# Side-chain changes in a minibinder against TRM112

The surface this binder covers on multifunctional methyltransferase subunit TRM112-like protein (TRM112) is built from helices and their neighbouring loops. It mixes nonpolar leucine, phenylalanine and methionine side chains with charged arginine, lysine and glutamate. The binder has 66 residues and meets this surface mainly through its first two helices.

Target sequence: MKLLTHNLLSSHVRGVGSRGFPLRLQATEVRICPVEFNPNFVARMIPKVEWSAFLEAADNLRLIQVPKGPVEGYEENEEFLRTMHHLLLEVEVIEGTLQCPESGRMFPISRGIPNMLLSEEETES

Starting binder: SSYTFRKIMELFKMAKGMKSASEGRLFYEYILDIAAKANLSKKERDEVEKRLRLLEKEIKRRFPNQ

Predicted starting complex, target first:
């Protein structure tokens, strides 16, 4: 699971609404999976990143030298865009867990895939 | 709608500003990947699949040689 994907996920556990975000990420296995760099794509994703959720996830993975937010003129800053490309798109959680911050519901990550399936009792019906 | 579904809709809006077929395919691939990992409702999943088909057609229309 990529950190960009983590930044866009929420839980649909009954009664949590918007408080099913961010999911608490823990990892037991992380890999670096190369992705072709597209500076326009990365630059356009930057304003859509929920930075507090991204920074918490990066800290839980013990990543270092993580930017705290967009730098001024980031659209033309290749170093910043390449750093965010690496962190958002190339860092992959292979094994771990996602936890709903409100309900405490745990979702396993196995082989890079979060199991987000809920029972009928856990979903809005 | 769900938080994840709203974020996917934002990605579709952003994809309209694509400057190349490769950028459009990146949006397509990430939307498909997120939708596969999210617990979307049937209605939400059907809407995402419809918009992915439209995005694929738009990429081919705008960048037919890429």
């Amino acid at each position: 699971m990529k950190l960009l994907t983590h930044n866009l996920l929420s839980s649909h556990v009954r009664g949590v609404g918007s408080r099913g975000f961010p999911l608490r990420l823990q990892a037991t296995e992380v890999r670096i999976c190369p992705v072709e760099f597209n500076p326009n794509f990365v630059a356009r994703m930057i304003p859509k990143v929920e930075w507090s959720a991204f920074l918490e996830a990066a800290d839980n993975l013990r990543l270092i030298q993580v930017p705290k937010g967009p730098v001024e003129g980031y659209e033309e800053n290749e170093e910043f865009l390449r750093t965010m490309h690496h962190l958002l798109l190339e860092v992959e959680v292979i094994e771990g867990t996602l936890q709903c911050p409100e309900s405490g519901r745990m979702f396993p990550i196995s082989r890079g895939i979060p199991n987000m399936l809920l029972s009928e009792e856990e979903t809005e019906s | 709608s769900s938080y994840t579904f709203r974020k996917i809709m934002e990605l579709f809006k952003m994809a309209k500003g694509m400057k190349s077929a490769s950028e459009g395919r990146l949006f397509y691939e990430y939307i498909l990947d997120i939708a596969a990992k999210a617990n979307l409702s049937k209605k939400e999943r059907d809407e995402v699949e419809k918009r992915l088909r439209l995005l694929e057609k738009e990429i081919k229309r705008r960048f037919p040689n890429q």

All structures and outcomes here are computed, and none has been checked by experiment. Each round compares a variant with the reference, the best design so far, and its mutations are kept only if it comes out ahead.

## Round 1: Tyr3 to Phe and Glu23 to Tyr

With Tyr3 to Phe in helix 1 and Glu23 to Tyr in helix 2, the binder is predicted to bind far more weakly. In the reference, Tyr3 hydrogen-bonds to the backbone of target Asn7, and Glu23 forms a salt bridge with target Arg44. The mutations remove a hydroxyl and a negative charge suited to those links. The variant cannot be placed reliably on the target, and this round cannot separate the two effects.

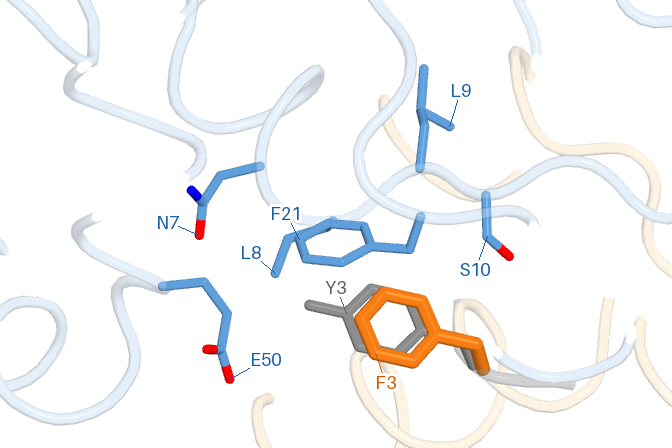
Tyr3 to Phe, overlaid on the reference pose near target Asn7, Leu8 and Phe21, with the old side chain gray, the new one orange and target residues blue. The close-ups each come from a single predicted structure, whose polar contacts are dashed; the text goes by what most predictions agree on, which may be fewer bonds.

## Round 2: Leu26 to Phe

Leu26 to Phe, in helix 2, comes out behind in the prediction. The ring keeps leucine's contacts with target Asn38 and Phe41 and adds Val35. However, the binder shifts, and its Tyr3 loses contact with target Phe21 and the Asn7 backbone. In this setting, the distant losses may outweigh the local gain.

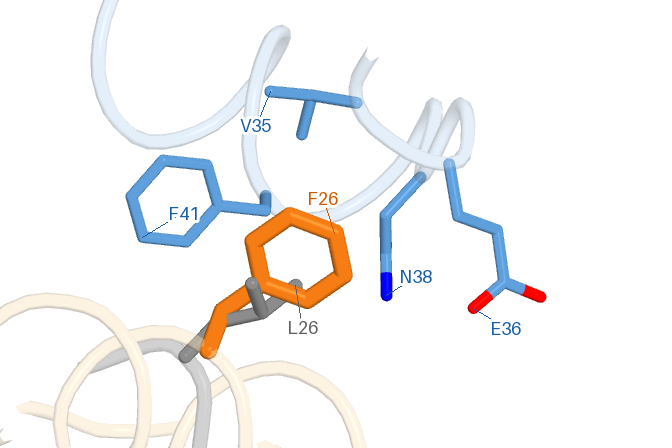
Leu26 to Phe beside target Val35, Asn38 and Phe41.

## Round 3: Asp33 to Ser

Predicted affinity decreases with Asp33 to Ser in helix 2. Aspartate hydrogen-bonds to target Thr5, whereas the shorter serine finds no lasting partner. Binder Lys37 also leaves that threonine, so a looser hold on this patch is a plausible cause. The starting design remains the reference.

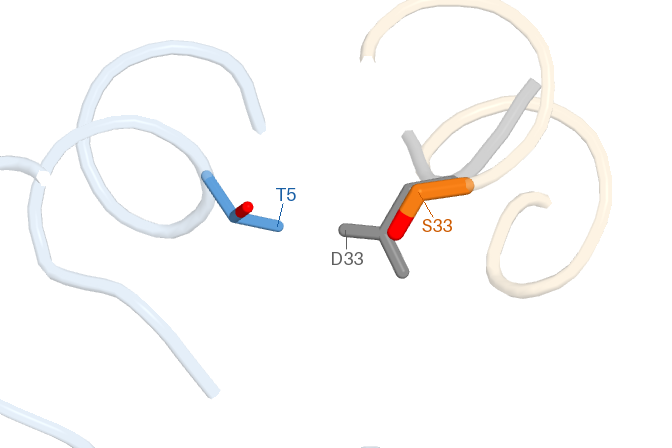
Asp33 to Ser next to target Thr5.

## Round 4: Ile8 to Leu

Changing the binder's Ile8 to Leu, in helix 1, increases predicted affinity, and this variant becomes the reference. Neither side chain makes consistent contact with the target. Elsewhere, binder Ile34 replaces Lys37 against target Thr5, and binder Phe27 loses contact with target Arg44. These small rearrangements do not clearly explain the gain.

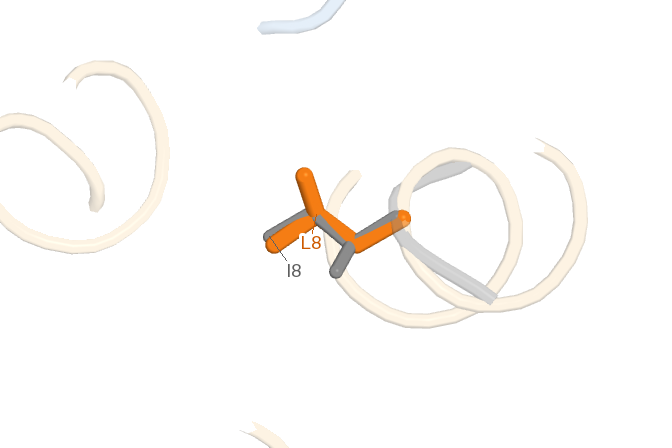
Binder Ile8 to Leu, with no target residue near enough to show.

## Round 5: Phe27 to Tyr and Lys37 to Val

The variant carrying Phe27 to Tyr and Lys37 to Val, both in helix 2, is predicted to bind more tightly. Tyr27 stays against target Phe41 and also reaches Met45. Val37 retains lysine's contact with target Pro114 and adds Leu9, a nonpolar pair that plausibly suits an uncharged side chain. Meanwhile, binder Glu23 trades its salt bridge to target Arg44 for a hydrogen bond to Asn40. Either mutation could be responsible, and both are carried forward.

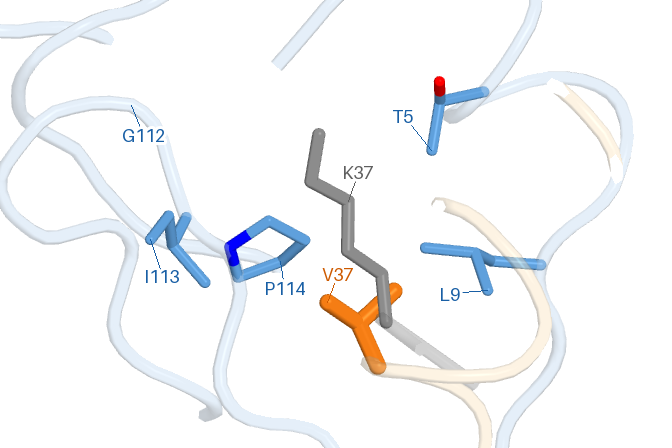
Lys37 to Val near target Thr5, Leu9 and Pro114.

## Round 6: Leu26 to Ile and Asn39 to Ile

Leu26 to Ile, paired with Asn39 to Ile in the loop after helix 2, leaves predicted affinity about the same. Ile26 meets target Asn38 and Phe41 just as leucine does. Ile39 keeps target His12 and adds Ser11 and Met116, but the wider contact brings no net benefit, and neither mutation is kept.

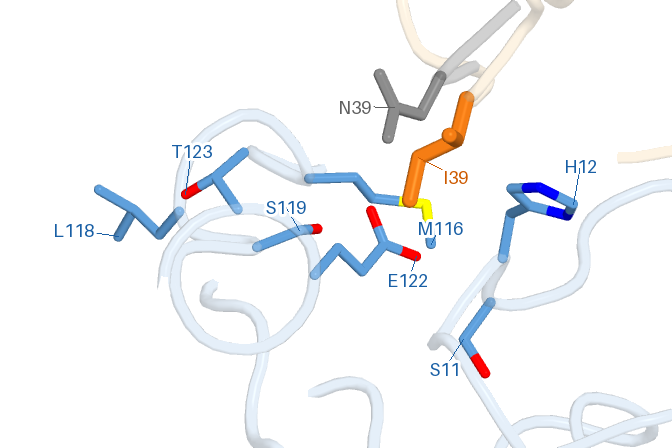
Asn39 to Ile among target Ser11, His12, Met116 and Leu118.

## Round 7: Tyr3 to Phe and Ile34 to Val

Tyr3 to Phe with Ile34 to Val comes out level in the prediction. Phe3 gives up target Leu9 and the hydrogen bond to the Asn7 backbone, but its ring still lies against target Leu8, Ser10 and Phe21. On helix 2, the smaller Val34 holds target Leu8 and gains Thr5. The preserved packing may be why so little changes.

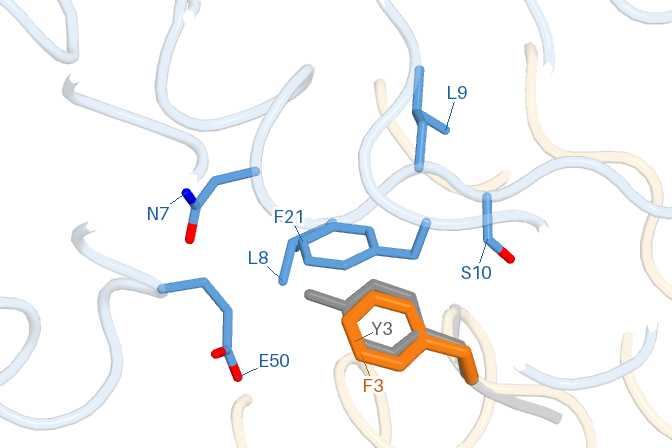
Tyr3 to Phe beside target Asn7, Leu8, Ser10 and Phe21.

## Round 8: Ser1 to Asn and Tyr30 to Met

After Ser1 to Asn and Tyr30 to Met, the binder is predicted to bind about as well as before. Its first residue has no regular target partner in either form. Tyr30, in helix 2, touches target Lys2, Leu4 and Thr5 and hydrogen-bonds to that threonine, while methionine keeps only Leu4. The tyrosine's many interactions therefore seem to be worth less than they look, perhaps because polar groups must give up water to form them.

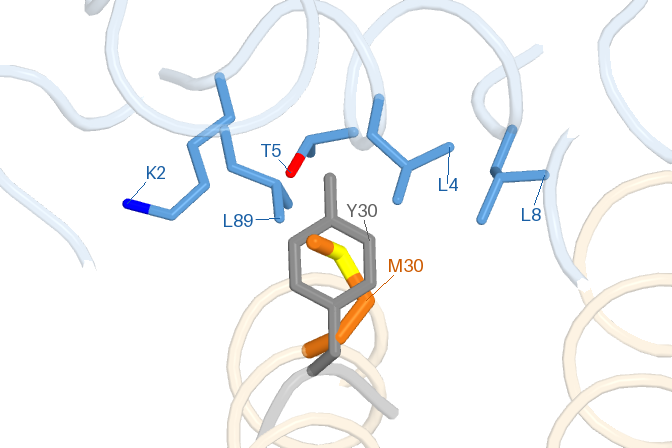
Tyr30 to Met near target Lys2, Leu4 and Thr5.

## Round 9: Tyr30 to Thr and Ile34 to Ala

Tyr30 to Thr and Ile34 to Ala together come out ahead in the prediction and enter the reference. Both shrink side chains a turn apart on helix 2. Thr30 retains only target Leu4, and Ala34 still reaches target Leu8. Elsewhere on the helix, binder Glu23 regains its salt bridge to target Arg44, and binder Tyr27 hydrogen-bonds to the same arginine. Less bulk may let the helix settle more favorably, though neither mutation can be credited alone.

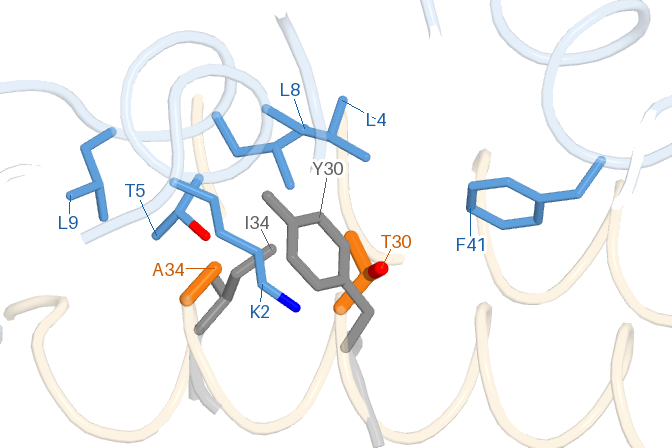
Tyr30 to Thr and Ile34 to Ala with target Leu4, Thr5, Leu8 and Phe41.

## Round 10: Ser1 to Asp and Ser20 to Gln

Predicted affinity hardly moves with Ser1 to Asp and Ser20 to Gln. Both sit in binder loops: position 1 has no stable contact, and position 20 only grazes target Asn38 before and after. They probably lie too far out to matter much.

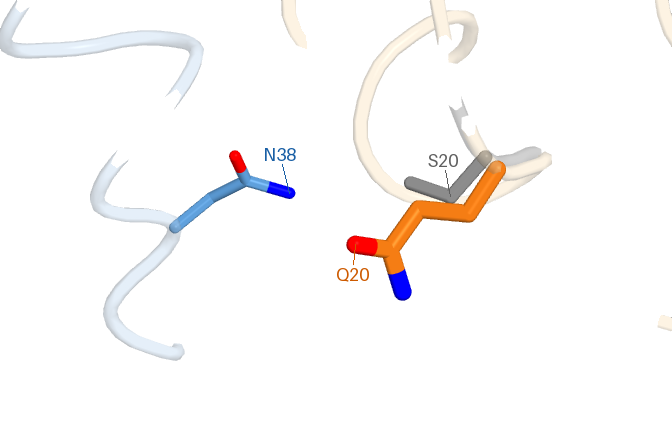
Ser20 to Gln near target Asn38.

## Round 11: Met14 to Tyr and Gly17 to Asp

Met14 to Tyr and Gly17 to Asp, in helix 1, tie with the reference in the prediction. Tyr14 preserves methionine's contacts with target Arg44 and Lys48 but loses Met45. Asp17 forms a salt bridge with target Arg44, which glycine only brushes, while binder Glu23 loses its own. The new charge pair appears simply to replace the old one.

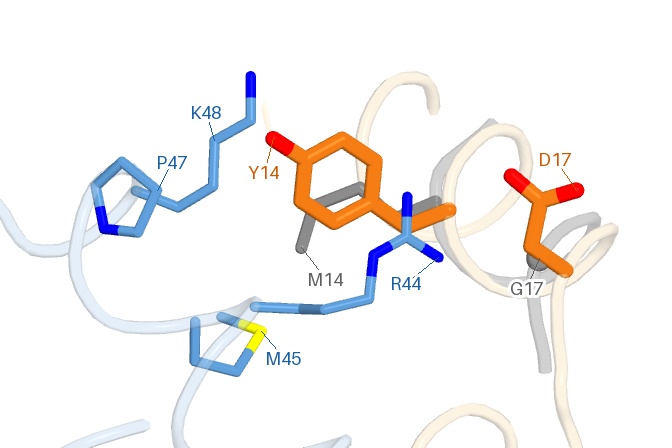
Met14 to Tyr and Gly17 to Asp beside target Arg44, Met45 and Lys48.

## Round 12: Asp33 to Gln and Val37 to Met

Asp33 to Gln with Val37 to Met is predicted to bind neither better nor worse. In this reference Asp33 scarcely reaches target Thr5, so unlike in round 3 it has no hydrogen bond to lose, and glutamine is similarly peripheral. Met37 covers target Leu9 and Pro114 as valine does, suggesting that this patch accepts more than one nonpolar shape.

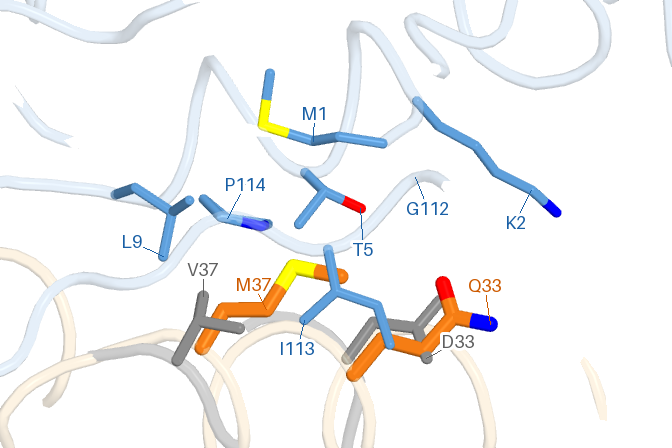
Asp33 to Gln and Val37 to Met near target Lys2, Thr5, Leu9 and Pro114.

## Round 13: Leu11 to Ala and Leu26 to Phe

Combining Leu11 to Ala with Leu26 to Phe makes little difference to predicted affinity. On helix 1, alanine lacks leucine's reach to target Leu8 and Met45. Phe26 adds target Val35 and Leu89 to its position's contacts with Asn38 and Phe41. A loss and a gain may cancel, or both may be small.

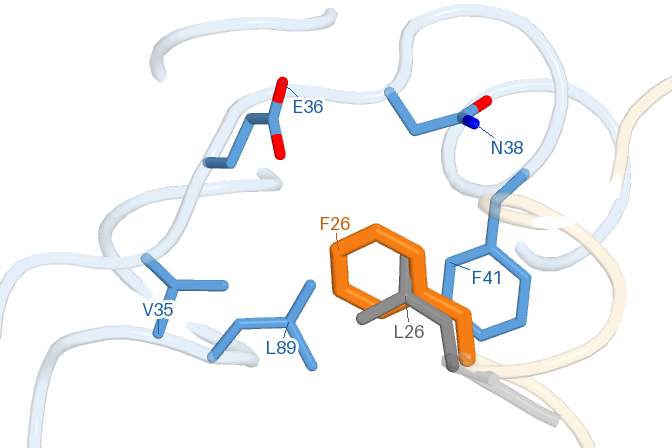
Leu26 to Phe among target Val35, Asn38, Phe41 and Leu89.

## Round 14: Leu26 to Pro and Tyr27 to Phe

Leu26 to Pro with Tyr27 to Phe falls far behind in the prediction. In the reference, both residues rest against target Phe41, and Tyr27 hydrogen-bonds to target Arg44. No dependable bound arrangement emerges for the variant. Proline is the likelier cause, since it lacks the backbone NH that a helix uses and earlier references accommodate Phe27.

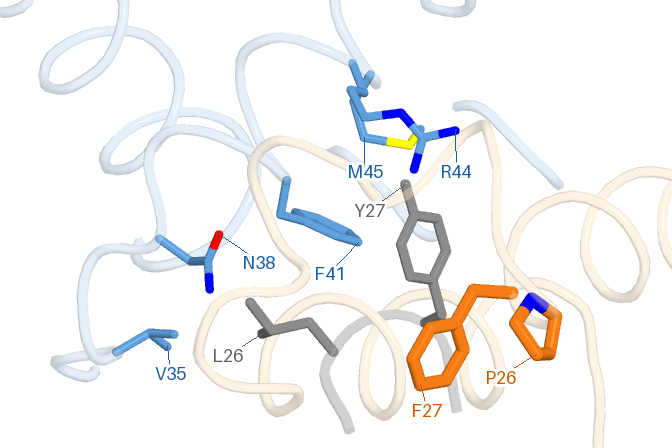
Leu26 to Pro and Tyr27 to Phe, overlaid on the reference pose near target Asn38, Phe41 and Arg44.

## Round 15: Leu8 to Asn and Asn39 to Gly

With the binder mutations Leu8 to Asn and Asn39 to Gly, predicted affinity holds steady. Binder position 8 loses only a glancing contact. Glycine gives up asparagine's hydrogen bonds to target His12 and the Met116 backbone, along with its contact with Leu118, which suggests that these loop interactions contribute little.

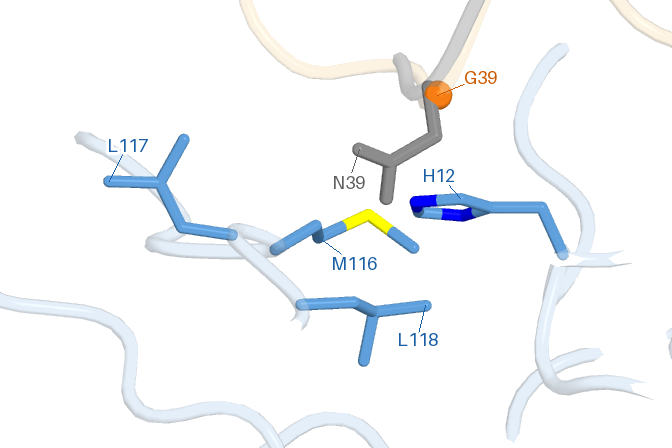
Asn39 to Gly near target His12, Met116 and Leu118.

## Round 16: Leu26 to Phe and Ala38 to Leu

The pairing of Leu26 to Phe and Ala38 to Leu is predicted to bind much like the reference. Phe26 again extends to target Val35 and Leu89. In the loop, Ala38 only skims target Leu9, whereas Leu38 meets target Leu117 and hydrogen-bonds through its backbone to His12. Binder Glu23 loses packing against target Asn38 and Asn40, which may offset the additions.

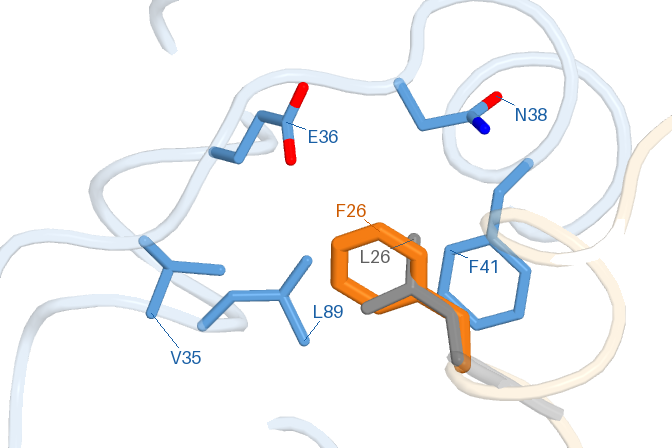
Leu26 to Phe with target Val35, Phe41 and Leu89.

## Round 17: Tyr3 to Phe

On its own, Tyr3 to Phe leaves predicted affinity essentially unchanged. The hydrogen bond to the backbone of target Asn7 disappears, but the ring keeps target Leu8, Leu9, Ser10 and Phe21. The hydroxyl thus seems dispensable. This points to Glu23 to Tyr, or the combination, as the problem in round 1, although the reference there is different.

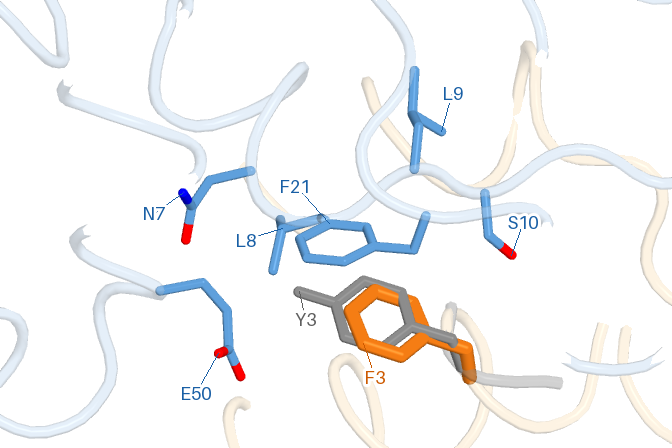
Tyr3 to Phe among target Asn7, Leu8, Leu9, Ser10 and Phe21.

## Round 18: Glu10 to Tyr and Asp33 to Thr

Glu10 to Tyr and Asp33 to Thr come out even with the reference in the prediction. On helix 1, tyrosine replaces glutamate's salt bridge to target Lys48 with a hydrogen bond and packing against that lysine, apparently a fair exchange. Thr33, like aspartate, hardly reaches target Thr5.

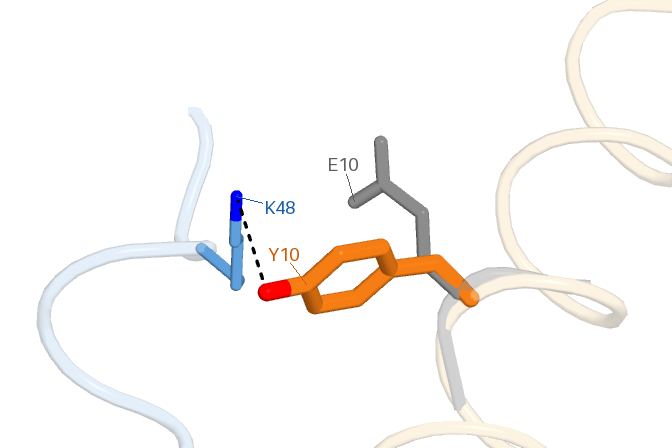
Glu10 to Tyr next to target Lys48.

## The resulting design

The best design is the round 9 variant, which is predicted to bind far more tightly than the start. It carries Ile8 to Leu, Phe27 to Tyr, Tyr30 to Thr, Ile34 to Ala and Lys37 to Val, and its interface is modelled with confidence.

Final binder: SSYTFRKLMELFKMAKGMKSASEGRLYYETILDAAAVANLSKKERDEVEKRLRLLEKEIKRRFPNQ

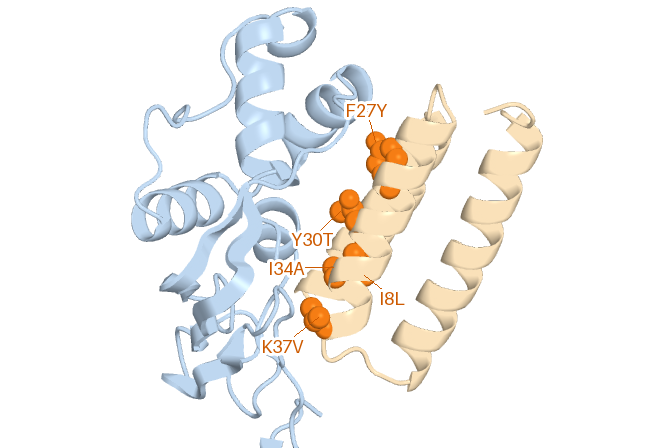
The whole final complex, with the target pale blue, the binder pale orange and the side chains that differ from the start as orange spheres.

## What this target wants from a binder

The predictions favor a binder that covers two patches. Around target Leu4, Leu8, Leu9 and Pro114, they favor an aromatic ring at binder position 3, the small pair Thr30 and Ala34, and a nonpolar residue such as valine or methionine at 37. Around target Phe41, Arg44 and Met45, they favor a helix-compatible hydrophobic residue at binder position 26, tyrosine at 27 and a carboxylate within reach of the arginine, here Glu23. Methionine or tyrosine at binder position 14 and glutamate or tyrosine at 10 extend the interface to target Lys48. Most of these preferences rest on paired mutations, so they are best read as combinations.

The predictions argue against proline within helix 2, and against removing Glu23 or Asp33 where it holds a polar contact that nothing replaces. Enlarging binder position 26 or adding contacts from the loop at 38 and 39 brings no net predicted gain, so a new contact should always be weighed against what changes across the rest of the interface.